Mutating a nanobody against a DUF493 domain-containing protein

The target is a DUF493 domain-containing protein from Cytophagales: MSTDHEEQIARFKEKLEAQHKFPGPYLFKFIVPSAKIAELKGKVLKGVSWIEKPSRNGRFVSLTAKVRVKSSDEVIQVYQKAKEVEGLMSL

The starting nanobody, numbered sequentially along its chain, is: EVQLVESGGGLVQPGGSLRLSCAASGGTSSSNVVGWFRQAPGKEREFVAAIDTFLGTTAYADSVKGRFTISADNSKNTAYLQMNSLKPEDTAVYYCAKYAGVDPADWGQGTLVTVSS

Modelled complex:
Amino acid sequence: MSTDHEEQIARFKEKLEAQHKFPGPYLFKFIVPSAKIAELKGKVLKGVSWIEKPSRNGRFVSLTAKVRVKSSDEVIQVYQKAKEVEGLMSL
Amino acid sequence: EVQLVESGGGLVQPGGSLRLSCAASGGTSSSNVVGWFRQAPGKEREFVAAIDTFLGTTAYADSVKGRFTISADNSKNTAYLQMNSLKPEDTAVYYCAKYAGVDPADWGQGTLVTVSS
């Protein structure tokens, strides 16, 4: 049922608001296939400084950025755009 | 620590199918990412597939794309690997793992899959 997905997002939003003060800093951590780094950077959080750390075998790279966000909705919007990148995981 | 238990391995003929399960219990994990890895005789453990159980996103090794499907049932804390069109080269011990950062950290004990005529 489509409501399960909507409920999952709503529960995540509640968790975000309980654990973070908005507006404020938020730490985005993504994992992508190495070939997808440029695609991710072009889709989300343009102009930020990313810290990149490859996996042991080099197939994936973690990308970390500390960004000031206005609201929990902004965080969710970033995740929604980021998930369009094939193979992306979040931390 | 989280405990992971794989099941569903066995002997299957080429072209056949199997579904592996990875049940998680105990512990606390900050990671939403569950992966499947395999280790063939005489080879190093290699990545097979991963799923982000929050976003629903997936990743696959090129050798299994189109044949394997990873999924999760969050209500059961269980991830699944559906393996179709199995080949002898898929023979391996399959491990599930929970990620810590970009690398897998908590591992199950493994389940043997043998693909042989």

All structures and binding changes here are computed predictions, not experimental observations.

Asp52 in the binder's CDR2 rests against target Met89 and hydrogen-bonds to both the backbone and side chain of Ser90, while binder Thr58 grazes target Gly87 and Met89. Does Asp52Leu/Thr58His favour binding or disfavour it, relative to the reference (the best design so far, here the starting one)? It is predicted to disfavour it strongly, and the mutant finds no reliable binding pose. Leucine cannot make the aspartate's hydrogen bonds, a plausible cause, though the histidine may contribute.

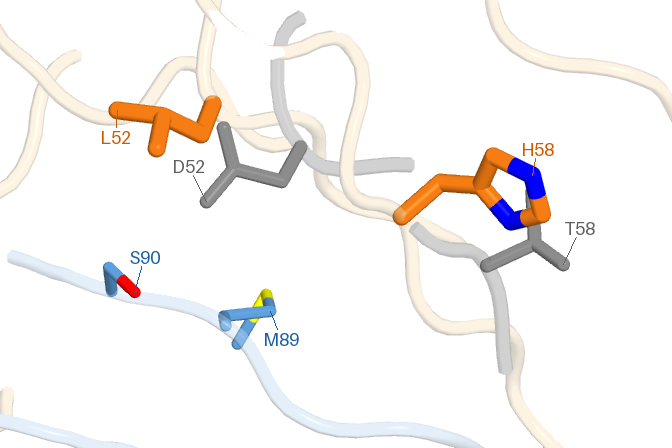
Asp52Leu/Thr58His near target Met89 and Ser90, with old side chains in gray, new ones in orange and target residues in blue. Each close-up shows one of several predicted models, with close polar atoms joined by dashes; the text counts only contacts that most of the models share.

Asp52Asn changes only that partner of target Met89 and Ser90. Is binding increased, decreased or unchanged? Decreased, the model predicts, again without a dependable pose. Asparagine is nearly the same size but uncharged, with a hydrogen-bond donor in place of one acceptor, so the site probably needs the carboxylate itself.

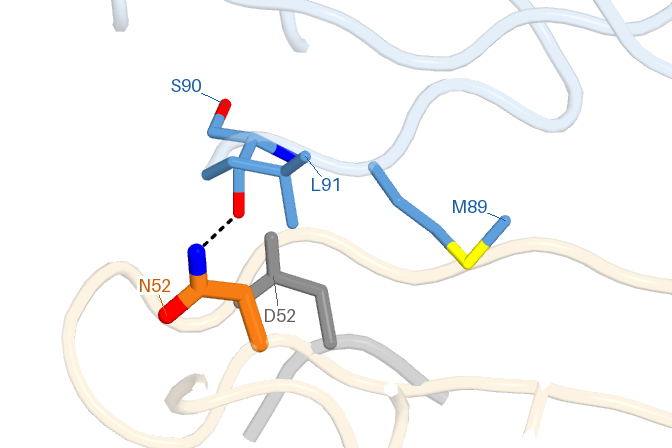
Asp52Asn beside target Met89, Ser90 and Leu91.

Thr58Gln alters only the residue that brushes target Gly87 and Met89. Would it be worth keeping? Not especially; predicted binding barely changes, and the reference stands. Glutamine makes the same glancing contacts, suggesting that this side chain contributes little.

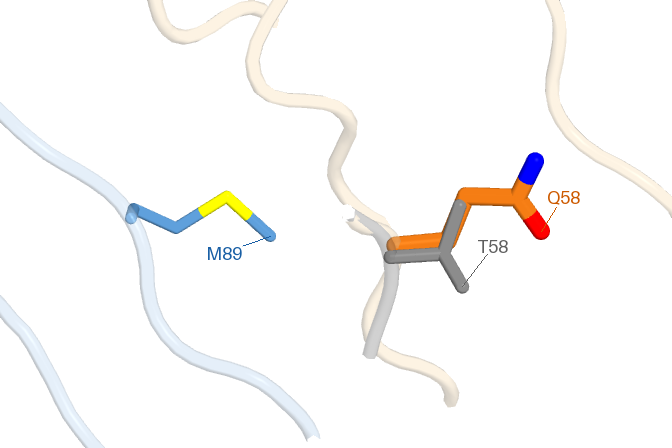
Thr58Gln beside target Met89.

In CDR2, Ala50 lightly touches target Met89, and Thr57 lies against target Lys83 and hydrogen-bonds to the Leu88 backbone. Does Ala50Phe/Thr57Phe help binding or hinder it? It is predicted to hinder it, and the mutant cannot be placed with confidence. The rings may crowd the interface, and phenylalanine lacks threonine's hydroxyl, but the two effects cannot be separated.

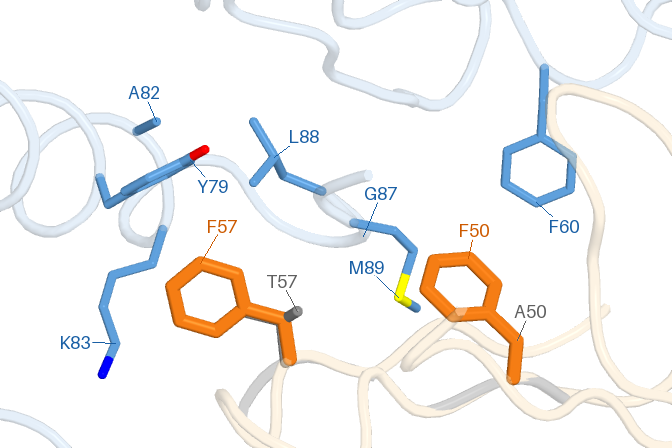
Ala50Phe/Thr57Phe laid onto the earlier design's pose, near target Phe60, Lys83, Leu88 and Met89.

In CDR1, Val33 sits against target Met89, while Val34 has no lasting target contact. How should the effect of Val33Ile/Val34Met on binding be classified? As a predicted increase, which makes this mutant the reference. Ile33 still meets Met89, and Met34 stays off the target. An extra carbon might fit the nonpolar methionine more snugly, or Met34 might settle the loop from within; neither mutation can be credited alone.

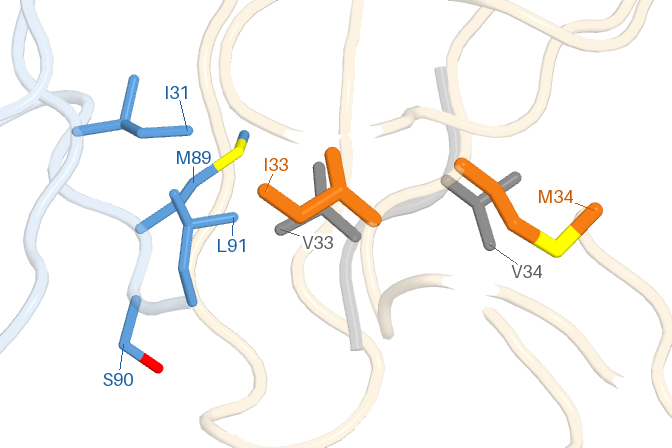
Val33Ile/Val34Met with target Ile31, Met89, Ser90 and Leu91.

Asp103 in CDR3 contacts target Ser55 and Arg56 and hydrogen-bonds to the Arg56 backbone; binder Thr58 still just reaches target Gly87 and Met89. Would Thr58Asp/Asp103Ser be worth adopting? No, predicted binding declines sharply, and no convincing pose emerges. Serine may be too short to hold the target loop, and it removes a negative charge beside an arginine. The new charge at 58 could also be costly.

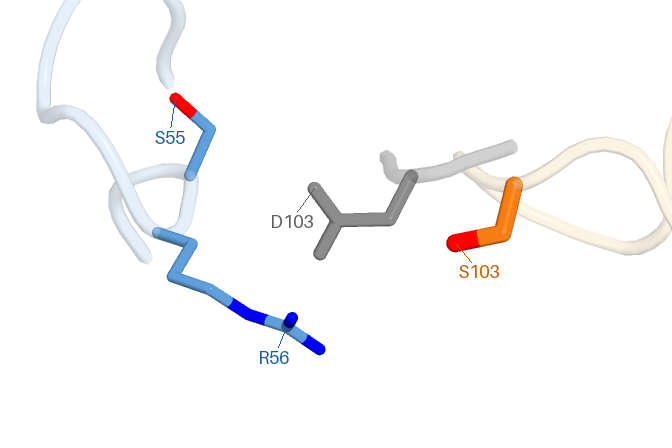
The Asp103Ser mutation beside target Ser55 and Arg56.

In the current reference, Ala50 is packed against target Met89, and Pro104 in CDR3 skims target Arg56. Does Ala50Trp/Pro104Glu favour binding or disfavour it? It disfavours it in the model. Trp50 keeps the Met89 contact, but Glu104 makes no steady one. Binder Phe47 loses target Phe60, Asp52 loses Met89, and Thr57 loses its hydrogen bond to Leu88. The large indole may wedge the surfaces apart, although removing the proline could matter too.

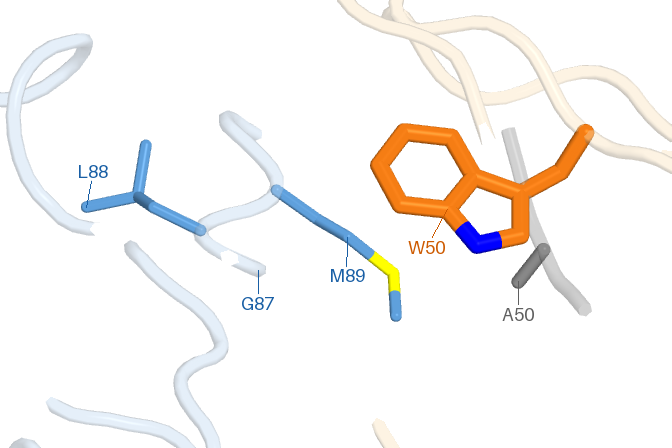
The Ala50Trp mutation beside target Gly87, Leu88 and Met89.

Leu55 in CDR2 leans on target Tyr79 and Ser90, and its backbone hydrogen-bonds to Lys83. With Leu55Asp, is binding increased, decreased or unchanged? Greatly decreased, by prediction, with no trustworthy pose. Despite the nearby lysine, a short, charged side chain is probably a poor substitute for leucine's shape and nonpolar surface against the tyrosine.

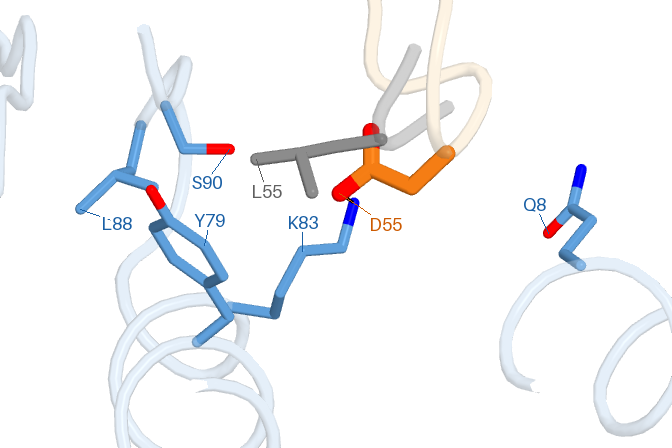
Leu55Asp among target Tyr79, Lys83, Leu88 and Ser90.

Leu55Gln puts a neutral amide at the same contact with target Tyr79 and Ser90. Is it worth keeping? No, modelled binding falls steeply, and the pose is again uncertain. Charge alone therefore seems not to explain the aspartate result, since a neutral polar group also fails to replace leucine.

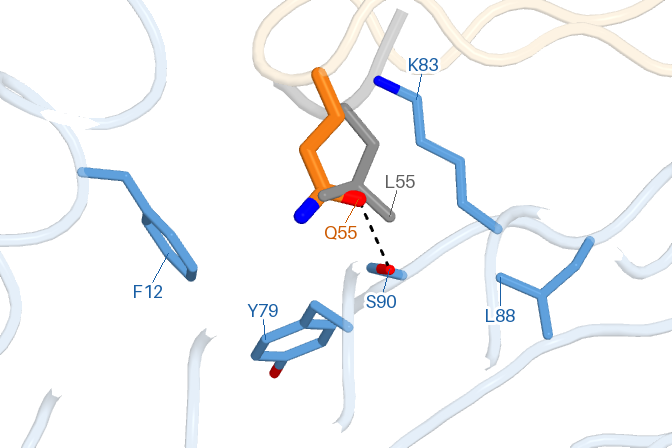
Leu55Gln among target Phe12, Tyr79, Lys83 and Ser90.

Thr53, next to Asp52 in CDR2, makes no regular contact with the target. Does Thr53Gly favour binding or disfavour it? It is predicted to favour it, and the mutant becomes the reference. Gly53 makes no steady contact either, so contacts do not explain the gain. Glycine's backbone freedom might help the loop position its neighbours.

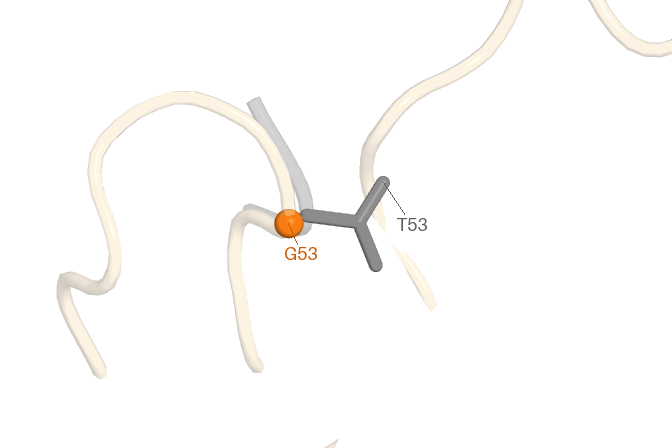
Thr53Gly, with no target residue close enough to be drawn.

Binder Thr58 now grazes only target Gly87, while Ala59 in CDR2 nestles against target Phe60 and Gly87. Does Thr58Ser/Ala59Leu raise binding, lower it or leave it unchanged? It lowers predicted binding. Ser58 brushes Gly87 and Met89, and Leu59 adds target Pro33 to the alanine's partners, but binder Ala50 loses Met89. Leucine may gain its contact by displacing a close fit, though the serine cannot be ruled out.

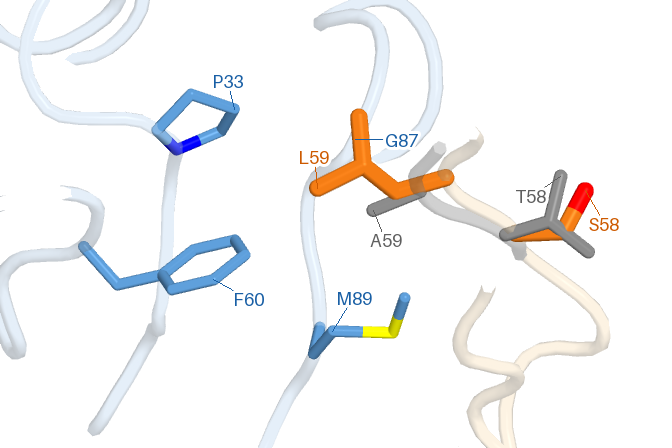
Thr58Ser/Ala59Leu with target Pro33, Phe60, Gly87 and Met89.

Ala50Ile enlarges the binder alanine resting on target Met89, with no accompanying mutation. Would it be worth adopting? No, computed binding declines. Ile50 reaches target Phe60 as well as Met89, but binder Leu55 loses Tyr79 and Lys83, and Ala59 loses Gly87. Bulk here appears to push CDR2 out of place, which would also fit the phenylalanine and tryptophan mutants.

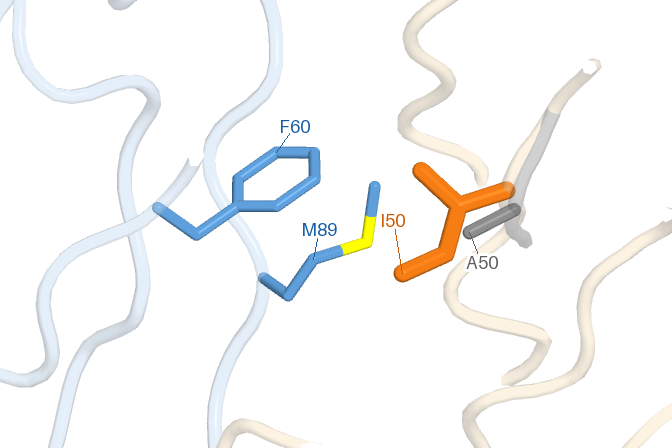
Ala50Ile beside target Phe60 and Met89.

Ala100 in CDR3 has no persistent target contact. Does Ala100Ser help binding or hinder it? It helps, according to the prediction, and is carried into the reference. Ser100 also stays clear of the target, so the contacts offer no explanation. Its hydroxyl might steady CDR3.

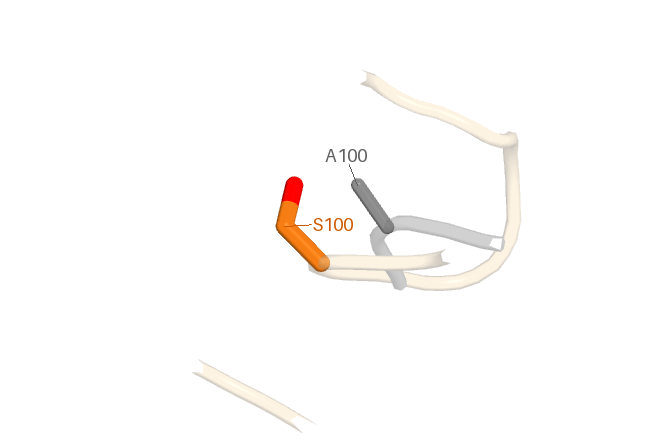
Ala100Ser, with no target residue near enough to be shown.

Phe54 in CDR2 lies on Phe12 and Lys15 of a target helix, and Gly101 in CDR3 just meets target Ile31 and Leu91. Is binding increased, decreased or unchanged by Phe54Trp/Gly101Trp? It is predicted to be much decreased, with no settled pose. Either tryptophan could be too large for its site, and the pair does not reveal which.

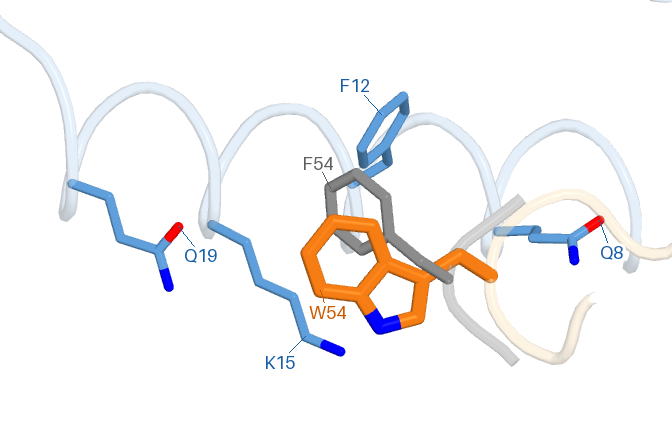
The Phe54Trp mutation near target Gln8, Phe12, Lys15 and Gln19.

Binder Ile33 now covers target Met89 and Leu91, and Asp103 retains its contacts with target Ser55 and Arg56, including the backbone hydrogen bond. Would Ile33Met/Asp103Val be worth keeping? No, predicted binding drops heavily, and the model finds no firm placement. Valine's side chain cannot hydrogen-bond, and flexible methionine may pack less well than isoleucine. Both mutants lacking Asp103 fare very poorly, which points to that residue, though each carries a second mutation.

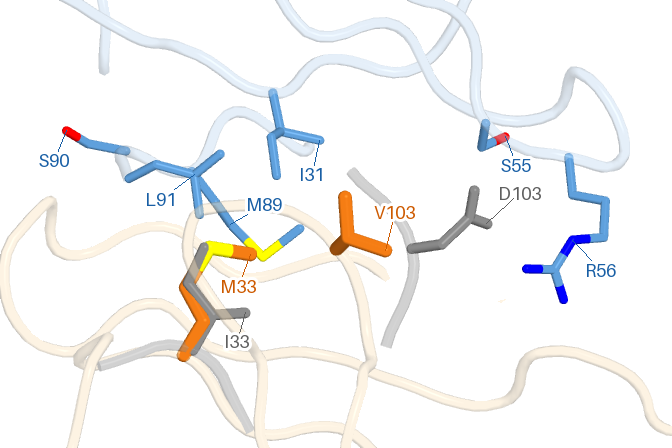
Ile33Met/Asp103Val laid onto the earlier design's pose, near target Ser55, Arg56, Met89 and Leu91.

Phe54Val shrinks the binder side chain that contacts target Phe12 and Lys15. Does it favour binding or disfavour it? It strongly disfavours it in the model. Val54 has no steady target contact, so it is probably too short to reach the helix, where phenylalanine can pack ring against ring.

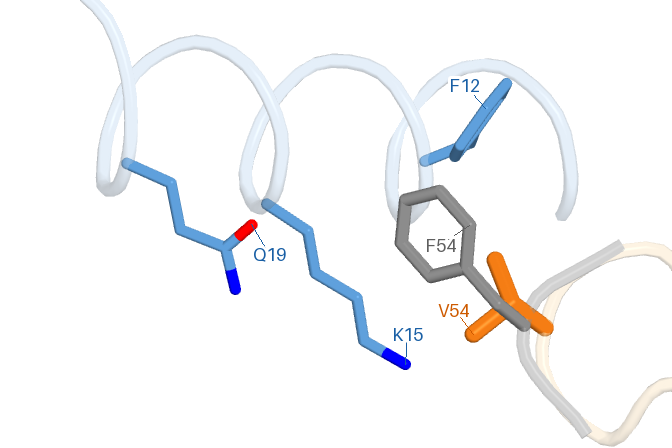
Phe54Val near target Phe12, Lys15 and Gln19.

Leu55Val shortens the binder residue lying against target Tyr79 and Ser90 while keeping it nonpolar. How should its effect on binding be classified? As a large predicted decrease, without a reliable pose. Taken with aspartate and glutamine, this suggests that the site needs leucine's reach and shape as well as its hydrophobicity.

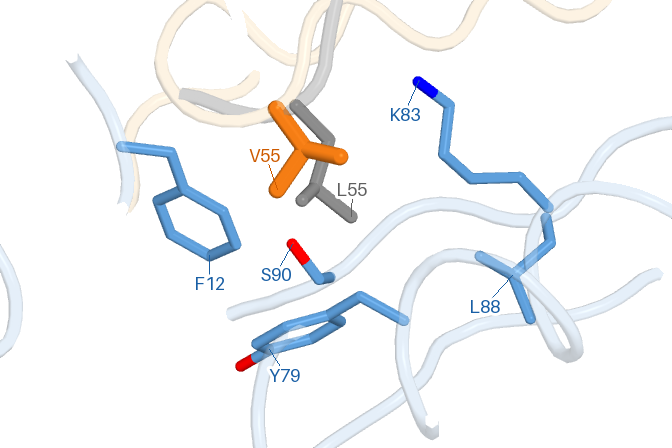
Leu55Val among target Phe12, Tyr79, Leu88 and Ser90.

Ser31 in CDR1 grazes target Leu91, and binder Gly101 grazes target Ile31 and Leu91. Would Ser31Arg/Gly101Ala be worth adopting? Yes, predicted binding improves, and this becomes the reference. Arg31 hydrogen-bonds to target Tyr79 and Ser90 and to the backbone of Leu91, against which it also packs. Ala101 keeps the glycine's light contacts. Binder Ile33 gains Ser90, while Leu55 loses it and Val102 loses target Ile31. Arginine's length and multiple hydrogen-bond donors are a likely explanation, but neither mutation is tested alone.

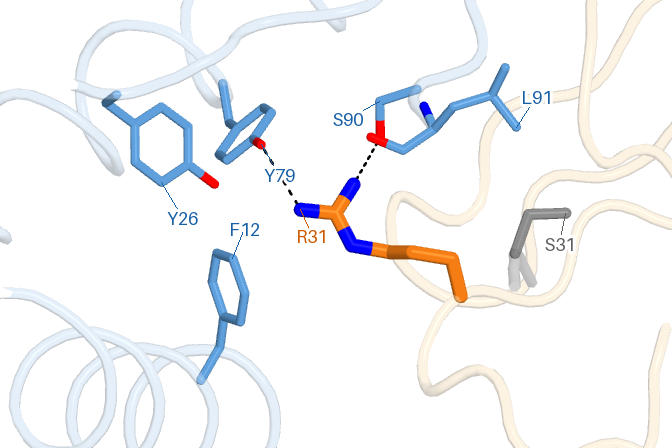
The Ser31Arg mutation, with the old binder laid onto the new pose, near target Tyr79, Ser90 and Leu91.

Tyr99 in CDR3 makes only slight contact with target Ile31 and Leu91. Does Tyr99Ile favour binding or disfavour it? It is predicted to disfavour it. Ile99 keeps those light contacts and binder Leu55 regains Ser90, but Ile33 loses Ser90, Phe47 loses target Arg59, and Ala59 loses target Phe60. The tyrosine may support the binder's shape more than it grips the target.

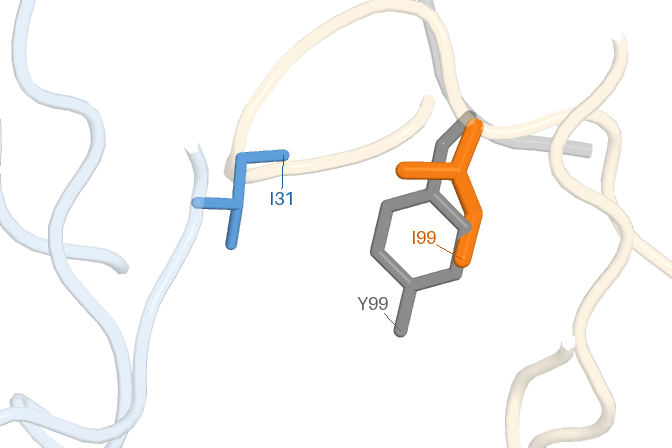
Tyr99Ile beside target Ile31.

The best design overall carries Ser31Arg/Val33Ile/Val34Met/Thr53Gly/Ala100Ser/Gly101Ala. It is predicted to bind far better than the start, with a confidently modelled interface. Its sequence is: EVQLVESGGGLVQPGGSLRLSCAASGGTSSRNIMGWFRQAPGKEREFVAAIDGFLGTTAYADSVKGRFTISADNSKNTAYLQMNSLKPEDTAVYYCAKYSAVDPADWGQGTLVTVSS

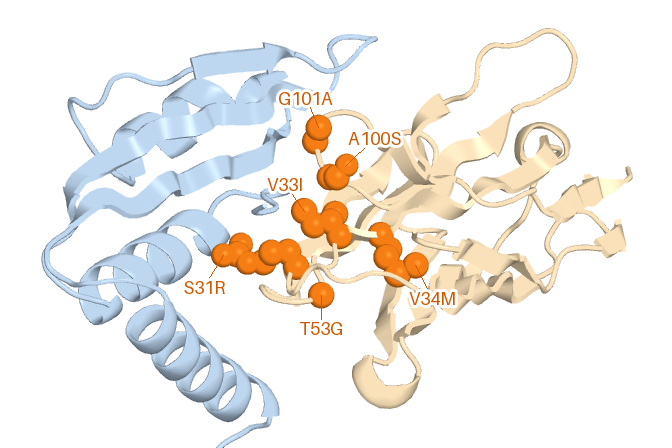
The final complex, with the target in pale blue, the binder in pale orange and side chains that differ from the start as orange spheres.

The predictions favour a binder that closely fits the target's Gly87 to Leu91 segment. That means a carboxylate at binder position 52 to hydrogen-bond with Ser90, a branched nonpolar residue at 33 over Met89, and a small one at 50. Arg31 and Thr57 add hydrogen bonds along this segment, though neither is tested alone. Against the target's helices, the model prefers phenylalanine at 54 for Phe12 and leucine at 55 for Tyr79. Binder Phe47 and Ala59 meet target Phe60, Val102 covers target Pro54, Ser55 and Phe60 to Ser62, and Asp103 appears to anchor the Arg56 backbone.

Away from the main contacts, the predictions favour glycine at 53, serine at 100 and tyrosine at 99. They argue against replacing Asp52, adding bulk at 50, shrinking Phe54, and making Leu55 shorter or polar. Less certainly, because those mutations come in pairs, they also discourage removing Asp103, enlarging Ala59, and placing large rings at 57 or 101.